The nanobody covered a patch of strand, loop and helix on a YbbR-like domain-containing protein from Thermocrinis, of which the sequence here may be a single domain. The patch combined an extended stretch of backbone with hydrophobic side chains and charges of both signs. All structures and binding outcomes described here were computed, and no measured affinities support them.

Target sequence: MLRKLFLEDLHYKALALIIGFLFWFAVNFGTKSVISIEKELEIRNTEQKYTYKLSRKKVRMKIAFIERLVSTDMIDRVKPFVDVRGLPAGKHTLKVQVSNPYKLLISLEKLAPEEVEVYVVETPQRGE

Starting nanobody: QVQLQESGGGLVQAGGSLRLSCAKSGRTSSNNPMGWFRQAPGKEREFVAAILPSGSITNYADSVKGRFTILRDKGMNTAYLQMNSLEPEDTAVYYCAADIIRSTTGYEAEFWGQGTQVTVSS

Predicted starting complex, target first:
Amino acid sequence: MLRKLFLEDLHYKALALIIGFLFWFAVNFGTKSVISIEKELEIRNTEQKYTYKLSRKKVRMKIAFIERLVSTDMIDRVKPFVDVRGLPAGKHTLKVQVSNPYKLLISLEKLAPEEVEVYVVETPQRGE
Amino acid sequence: QVQLQESGGGLVQAGGSLRLSCAKSGRTSSNNPMGWFRQAPGKEREFVAAILPSGSITNYADSVKGRFTILRDKGMNTAYLQMNSLEPEDTAVYYCAADIIRSTTGYEAEFWGQGTQVTVSS
Repeated sequence: MLRKLFLEDLHYKALALIIGFLFWFAVNFGTKSVISIEKELEIRNTEQKYTYKLSRKKVRMKIAFIERLVSTDMIDRVKPFVDVRGLPAGKHTLKVQVSNPYKLLISLEKLAPEEVEVYVVETPQRGE
Repeated sequence: QVQLQESGGGLVQAGGSLRLSCAKSGRTSSNNPMGWFRQAPGKEREFVAAILPSGSITNYADSVKGRFTILRDKGMNTAYLQMNSLEPEDTAVYYCAADIIRSTTGYEAEFWGQGTQVTVSS
């Protein structure tokens, strides 16, 4: 009985593999469209005691995707950022990172610039 | 390099229709966006419409939405702008553009045509 129930589930497992392969095939062999997106670079993990300045405010990303699988809202959620966690005051060279919630559908082809300089300056205190 | 050849401009009366076409040639990928911009006398060039290669994603400026339709040939190297219900305010030089860049301030492009004059008389 248990063995029979397990065997009945094999059809759903086989179907899932077929669907997965068809999805993989469509993504890998479908015609891809390429678009350039220019966005402001986000600064993540800031601390209130510091002011952060960027050498470049805007980053251009070239992304590729299959149009039928991707909406404009999904494209707009691909965002460039730098992580400033734990950086002391001074000049730092940081790698530009890309937040892409749709890595299976949207690929990053090119990123310019790939690195930026971040200037970390102590925020002036009011005379208190 | 990329070359863009516009055609179909001219004089038309208000309420009329006109179709612009643009052929893209040269060493470029056909999988990049194409679009149209326009520049009226004394004004900055403004975005009109953009279309991705398969035609499933299109964008329009609010001022032309519902009146203009952007289309793209199956070969993905020719784009059309169908302009209906034309108004005198649509009078401008219309530029074909390729490799459209989506930005926070709007749309930009890497490649531009020479432009075609569209004049809408009252």

Numbering runs sequentially along each chain and follows no antibody scheme. In the starting model, the binder's CDR1 and CDR3 loops lay along the target segment from K32 to E38, and CDR3 also formed salt bridges with target R60 and D76. CDR2 met target S33, F65 and the helical residue E67. Each mutant was built from and compared with the reference, meaning the best design up to that point.

The first mutant changed R to K at position 102, in CDR3, and was predicted to weaken binding. Binder R102 had made backbone-to-backbone hydrogen bonds with target S36 and E38 and a salt bridge with target D76. Lysine kept the charge, but the complex could no longer be modelled reliably. Arginine's longer reach and broad guanidinium group may therefore have mattered.

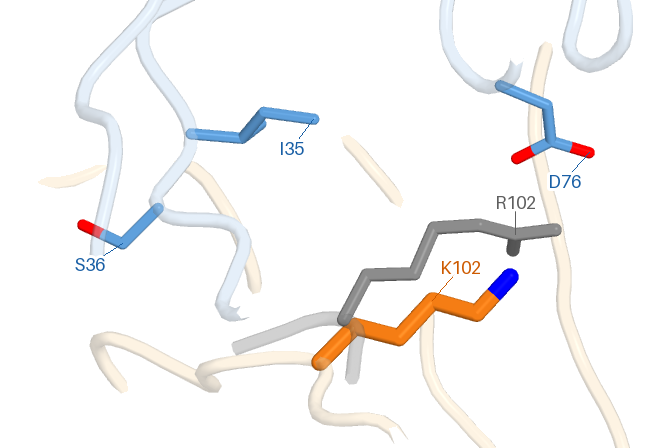
R to K at binder position 102 near target I35, S36 and D76, with the old side chain in gray, the new one in orange and target residues in blue. These views use one predicted model apiece and draw its polar contacts as dashes; a bond that most other predictions lack is treated as absent in the text.

The next mutant combined I to N at position 101, R to Y at 102 and T to D at 104, all in CDR3. It was predicted to weaken binding greatly. Binder I101 had rested against target S36, and binder T104 had only grazed target E38. The mutations removed a hydrophobic side chain and the partner of target D76 while adding an acid near another acid. No dependable pose emerged, and their effects could not be separated.

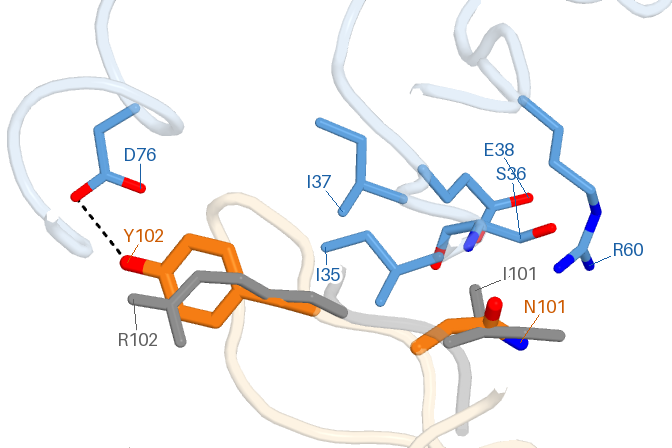
I to N at 101 and R to Y at 102, with target S36, E38, R60 and D76.

Changing N to D at position 31, in CDR1, was predicted to weaken binding sharply. Binder N31 had hydrogen-bonded to the backbone of target K32 and paired its own backbone with that of target V34. The mutant's placement was uncertain. Aspartate has nearly the same shape but lacks the amide's hydrogen-bond donor, which plausibly explains the loss.

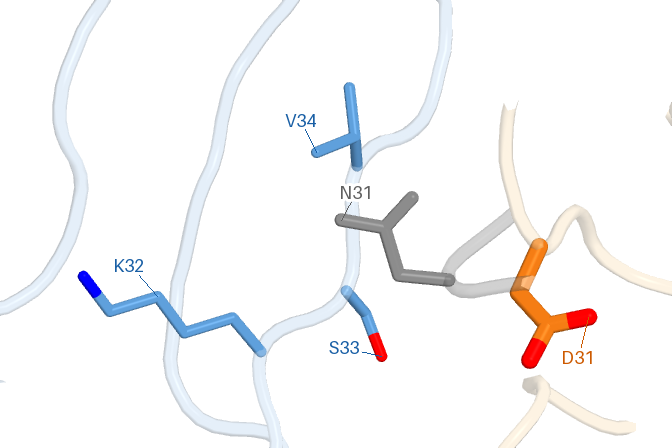
N to D at 31, with target K32, S33 and V34.

With N to V at position 59, in CDR2, binding was predicted to strengthen greatly. The asparagine had no consistent target contact, and the valine only brushed target T72, while binder S56 gained packing against target E67. These small changes hardly explain so large an effect, although a β-branched residue might have steadied the base of the loop. This mutant became the reference.

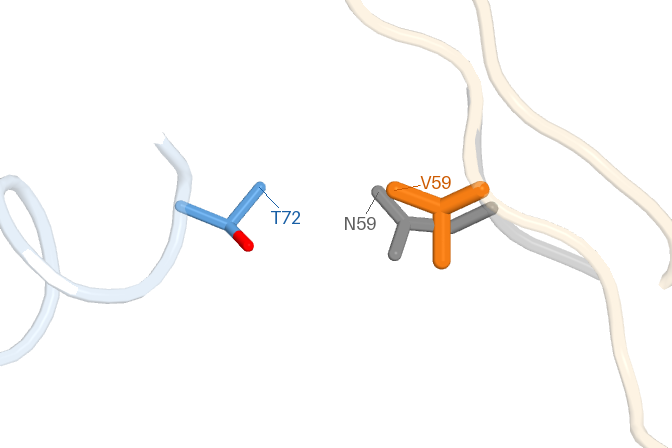
N to V at 59, with target T72.

I to L at position 57, also in CDR2, was predicted to weaken binding. The isoleucine had lightly touched target F65, E67, V70, T72 and I75. Leucine settled against T72, but binder S56 lost its packing on target E67. Moving the side chain's branch point may have traded a useful fit for a less useful one, and isoleucine stayed.

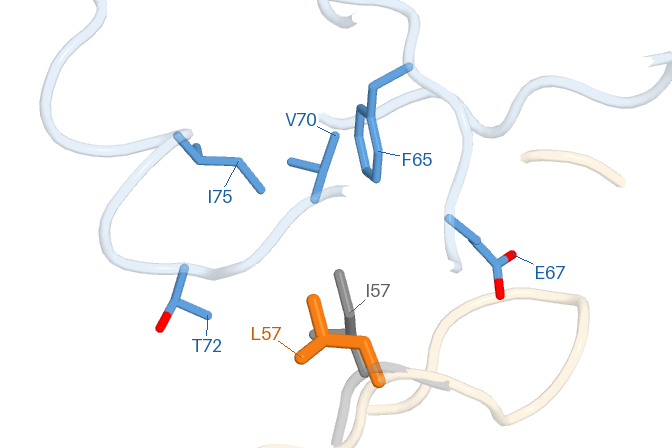
I to L at 57, with target F65, E67, V70, T72 and I75.

P to N at position 33, in CDR1, gave a large predicted weakening of binding. The proline had packed against target I35, which the asparagine scarcely reached. Binder N31 rearranged, gaining contact with target I35 and hydrogen bonds to target S36 but losing its backbone pairing with target V34. A polar amide may have been a poor neighbour for the hydrophobic I35, and the new bonds evidently did not compensate.

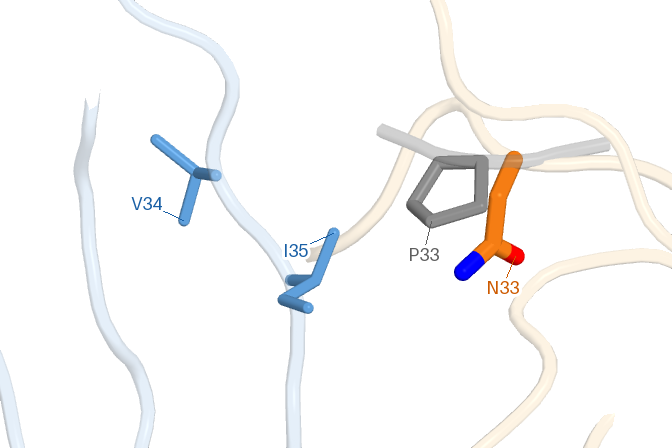
P to N at 33, with target V34 and I35.

A mutant with S to I at position 103, in CDR3, was predicted to bind much more weakly. The serine had sat against target E38, whereas isoleucine made only glancing contact. A branched hydrocarbon offers a carboxylate neither a hydrogen bond nor an opposite charge, so it probably suited this spot poorly.

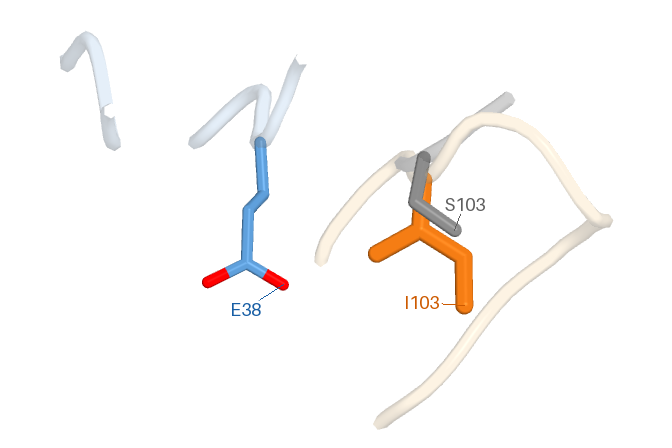
S to I at 103, with target E38.

T to Q at position 104 left predicted binding essentially unchanged. The threonine had skimmed target E38 and K39, and the longer glutamine packed against K39. Added contact at this edge of the interface brought no clear benefit, so the reference kept threonine.

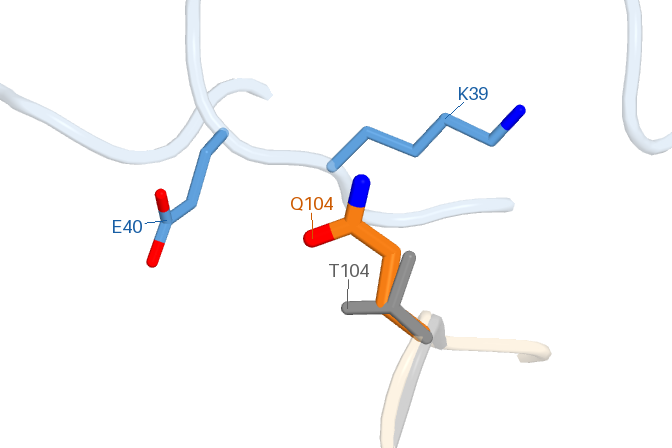
T to Q at 104, with target K39 and E40.

Together, P to I at position 33, R to D at 102 and S to D at 103 were predicted to weaken binding severely. In the reference, binder P33 lay against target I35, binder R102 packed on target I37 and bridged to D76, and binder S103 met target E38. The mutant could not be placed with confidence. Two new acids facing target acids suggest repulsion, though no mutation was isolated.

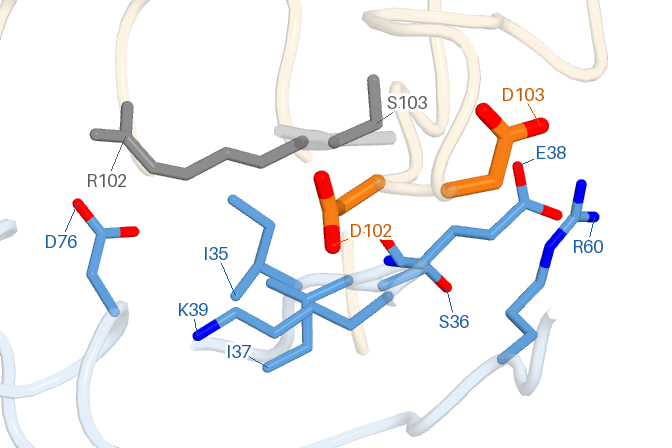
R to D at 102 and S to D at 103, laid onto the reference pose, with target E38 and D76.

Another mutant carried S to A at position 54, G to R at 55 and I to L at 101, and its predicted binding was far weaker. Binder S54 had hydrogen-bonded to target E67 through both backbone and side chain, with binder G55 just touching the same residue. Alanine removed the hydroxyl, arginine added bulk to the loop, and leucine reshaped the side chain beside target S36. Without a trustworthy pose, any of these remained a possible cause.

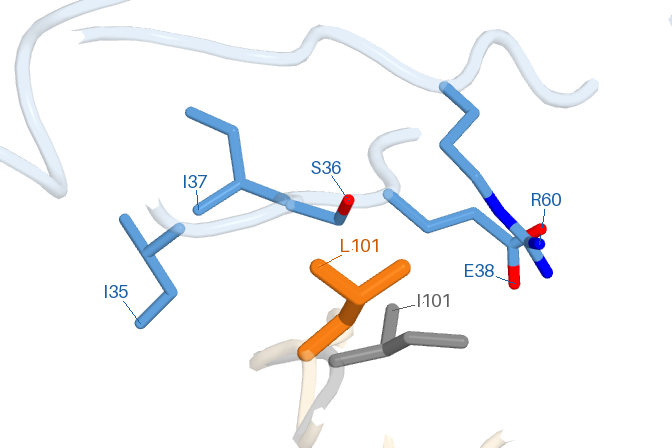
I to L at 101, laid onto the reference pose, with target S36, I37, E38 and R60.

The combination of P to T at position 33, P to R at 53 and S to K at 103 was predicted to strengthen binding. In CDR2, binder P53 had packed only on target S33. Arginine kept that contact, reached target T31 and hydrogen-bonded to the backbone of target K32. Its own backbone, which now had the NH that proline lacks, bonded to target E67. Binder I57 also gained packing and a backbone hydrogen bond there.

In CDR3, binder K103 added a salt bridge to target E38, despite lying near the like-charged target K58. Binder T33 only grazed target V34 and I35, and binder N31 lost its backbone pairing with V34. The asparagine mutant at 33 had suffered similar losses, so they were not necessarily decisive. The new polar contacts probably outweighed them here, but no single mutation could be credited. All three entered the new reference, alongside V59.

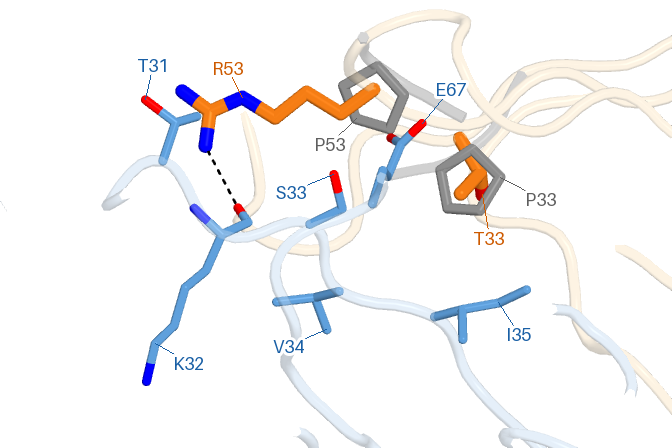
P to R at 53 and P to T at 33, with target T31, K32, S33, I35 and E67.

On this background, I to L at position 57 was again predicted to weaken binding. Leucine preserved the backbone hydrogen bond and packing with target E67 and added contact with target T72. Binder G55 and S56 even gained hydrogen bonds to E67. The contacts did not explain the result, but isoleucine had now been favored in two settings.

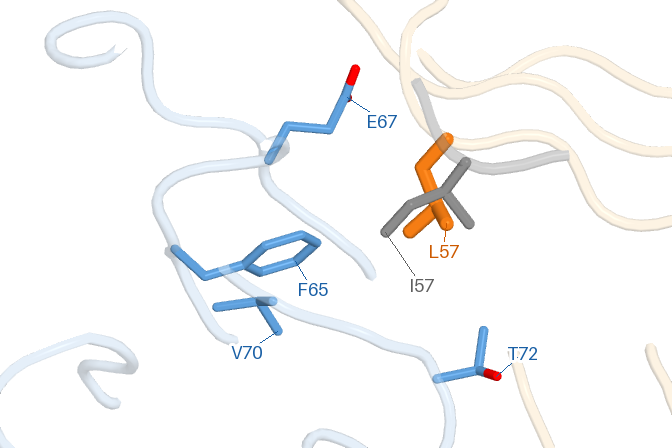
I to L at 57, with target F65, E67, V70 and T72.

I to L at position 100, in CDR3, made no appreciable difference to predicted binding. Both side chains made only marginal contact with target I35 and S36, so the target probably had little opportunity to distinguish their shapes. The reference was retained.

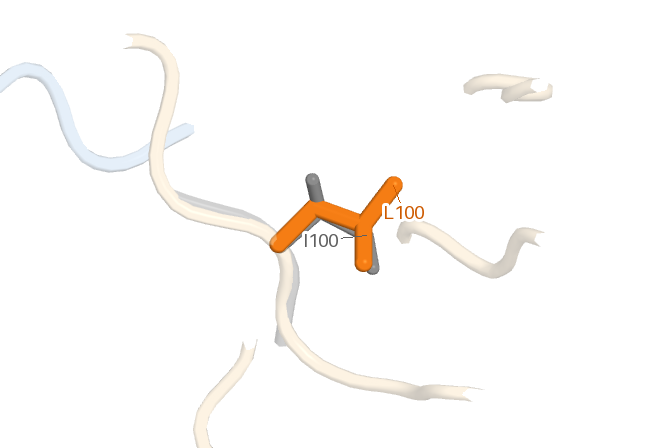
I to L at 100, with no target residue near enough to be drawn.

N to I at position 32, R to P at 53 and R to D at 102 together were predicted to weaken binding markedly. Binder position 32, in CDR1, grazed target V34 before and after. Proline at 53 kept only the packing on target S33, and binder S56 and I57 stopped packing on target E67. Aspartate at 102 preserved the backbone bonds to target S36 and E38 but lost contact with T72 and the salt bridge to D76. Hydrogen bonds gained by binder N31, S56 and D99 did not rescue the mutant, suggesting that backbone pairing needed support from the side chains.

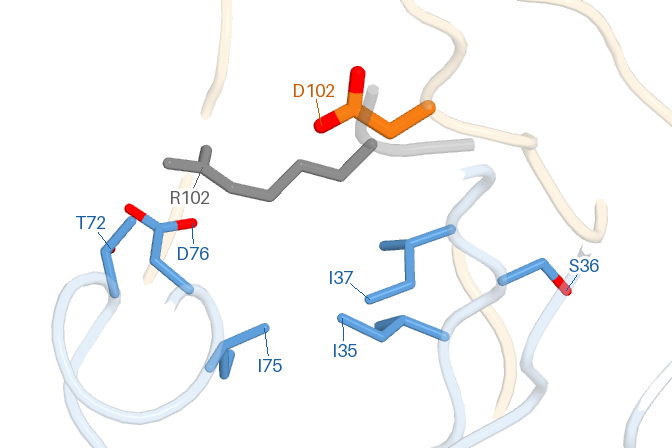
R to D at 102, with target S36, I37, T72, I75 and D76.

For I to D at position 101, the prediction was a steep weakening of binding. The isoleucine had packed against target S36, and the aspartate mutant yielded no reliable arrangement. Placing a charge against the target strand, near the acidic E38, was probably costly.

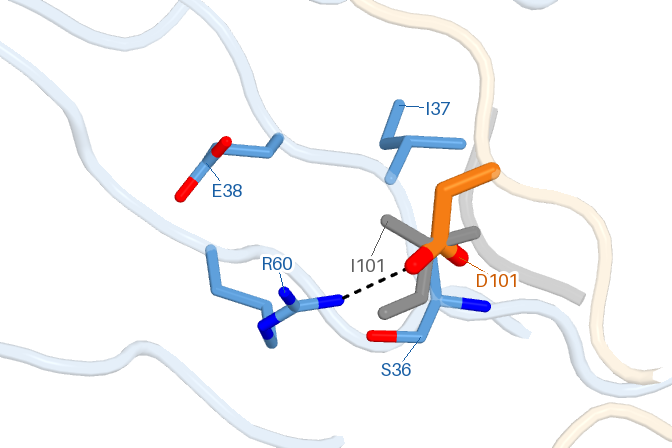
I to D at 101, with target S36, I37, E38 and R60.

A mutant combining R to P at position 53, S to D at 56 and R to D at 102 was predicted to weaken binding substantially. Binder R53 and S56 had both offered backbone hydrogen bonds to target E67, and binder R102 had paired with target D76. The mutations removed a backbone donor and put an acid beside each of these target acids. Repulsion was a reasonable explanation, but the pose was too uncertain to confirm it.

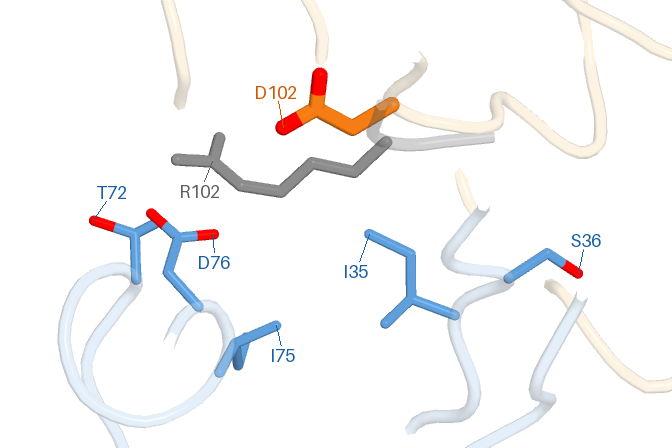
R to D at 102, laid onto the reference pose, with target S36, T72 and D76.

With T to A at position 33, R to L at 53 and I to L at 101, binding was predicted to weaken considerably. Binder A33 lost even the faint contact with target V34 and I35. Binder L53 kept the backbone bond to target E67 but gave up the arginine's contacts with target T31, K32 and S33. Binder L101 spread from target S36 to I37, E38 and R60, while binder R102 lost its packing on target T72. Broader contact at 101 did not offset the losses, whose individual weights remained unknown.

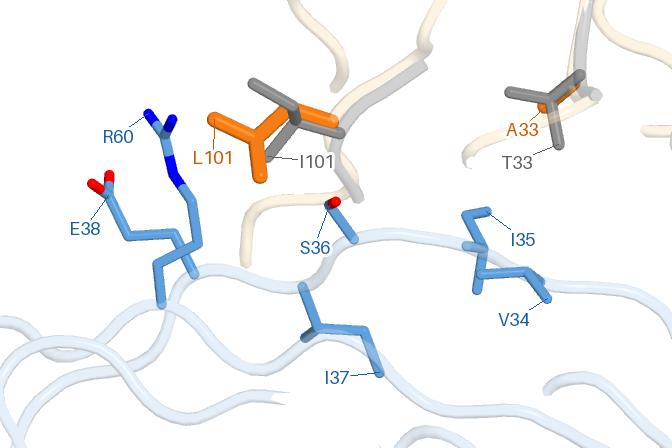
I to L at 101 and T to A at 33, with target V34, I35, S36, E38 and R60.

Changing L to N at position 52, in CDR2, was predicted to weaken binding greatly. The leucine had packed against target F65 and E67, and no credible pose was found without it. Asparagine is similar in size but polar, so the loss of a hydrophobic partner for the phenylalanine ring was the likely cause.

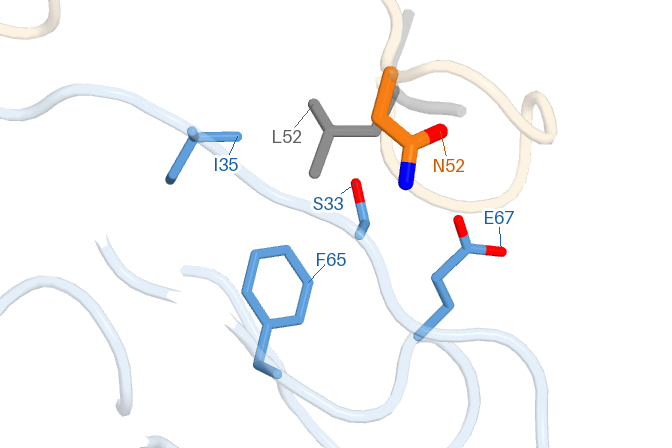
L to N at 52, with target S33, I35, F65 and E67.

The best design overall carried P to T at position 33, P to R at 53, N to V at 59 and S to K at 103. Its interface was modelled with confidence, and it was predicted to bind much more strongly than the starting nanobody.

Final nanobody: QVQLQESGGGLVQAGGSLRLSCAKSGRTSSNNTMGWFRQAPGKEREFVAAILRSGSITVYADSVKGRFTILRDKGMNTAYLQMNSLEPEDTAVYYCAADIIRKTTGYEAEFWGQGTQVTVSS

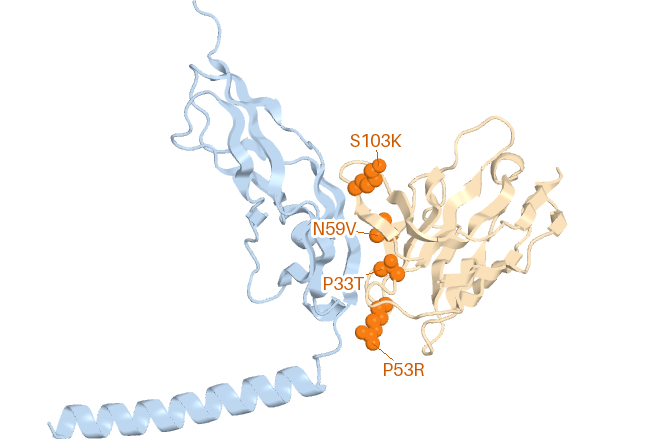
The whole final complex, with the target in pale blue, the binder in pale orange and the side chains that differ from the start as orange spheres.

Against this target, the predictions favored a CDR3 that paired its backbone with target S36 and E38 while matching the surrounding charges. That meant binder R102 for target D76, where even lysine fell short, and binder K103 for target E38, with isoleucine at 101 beside them. Binder E110 bridged to target R60 but was never varied. In CDR2, they favored a hydrophobic L52 against target F65, the hydroxyl of S54 and backbone donors at 53, 54, 56 and 57 around target E67, isoleucine at 57 and valine at 59. Binder R53 reached the target's T31 to S33 segment, though it, T33 and K103 were supported only as a group. CDR1 did better with a neutral amide at 31.

The predictions argued against acids at binder positions 31 and 101 and, on evidence from combined mutations, at 56, 102 and 103. They also disfavored asparagine at 33 or 52, leucine at 57 and isoleucine at 103. Positions 100 and 104 tolerated the mutations tried, and extra contacts alone were a poor guide to stronger predicted binding.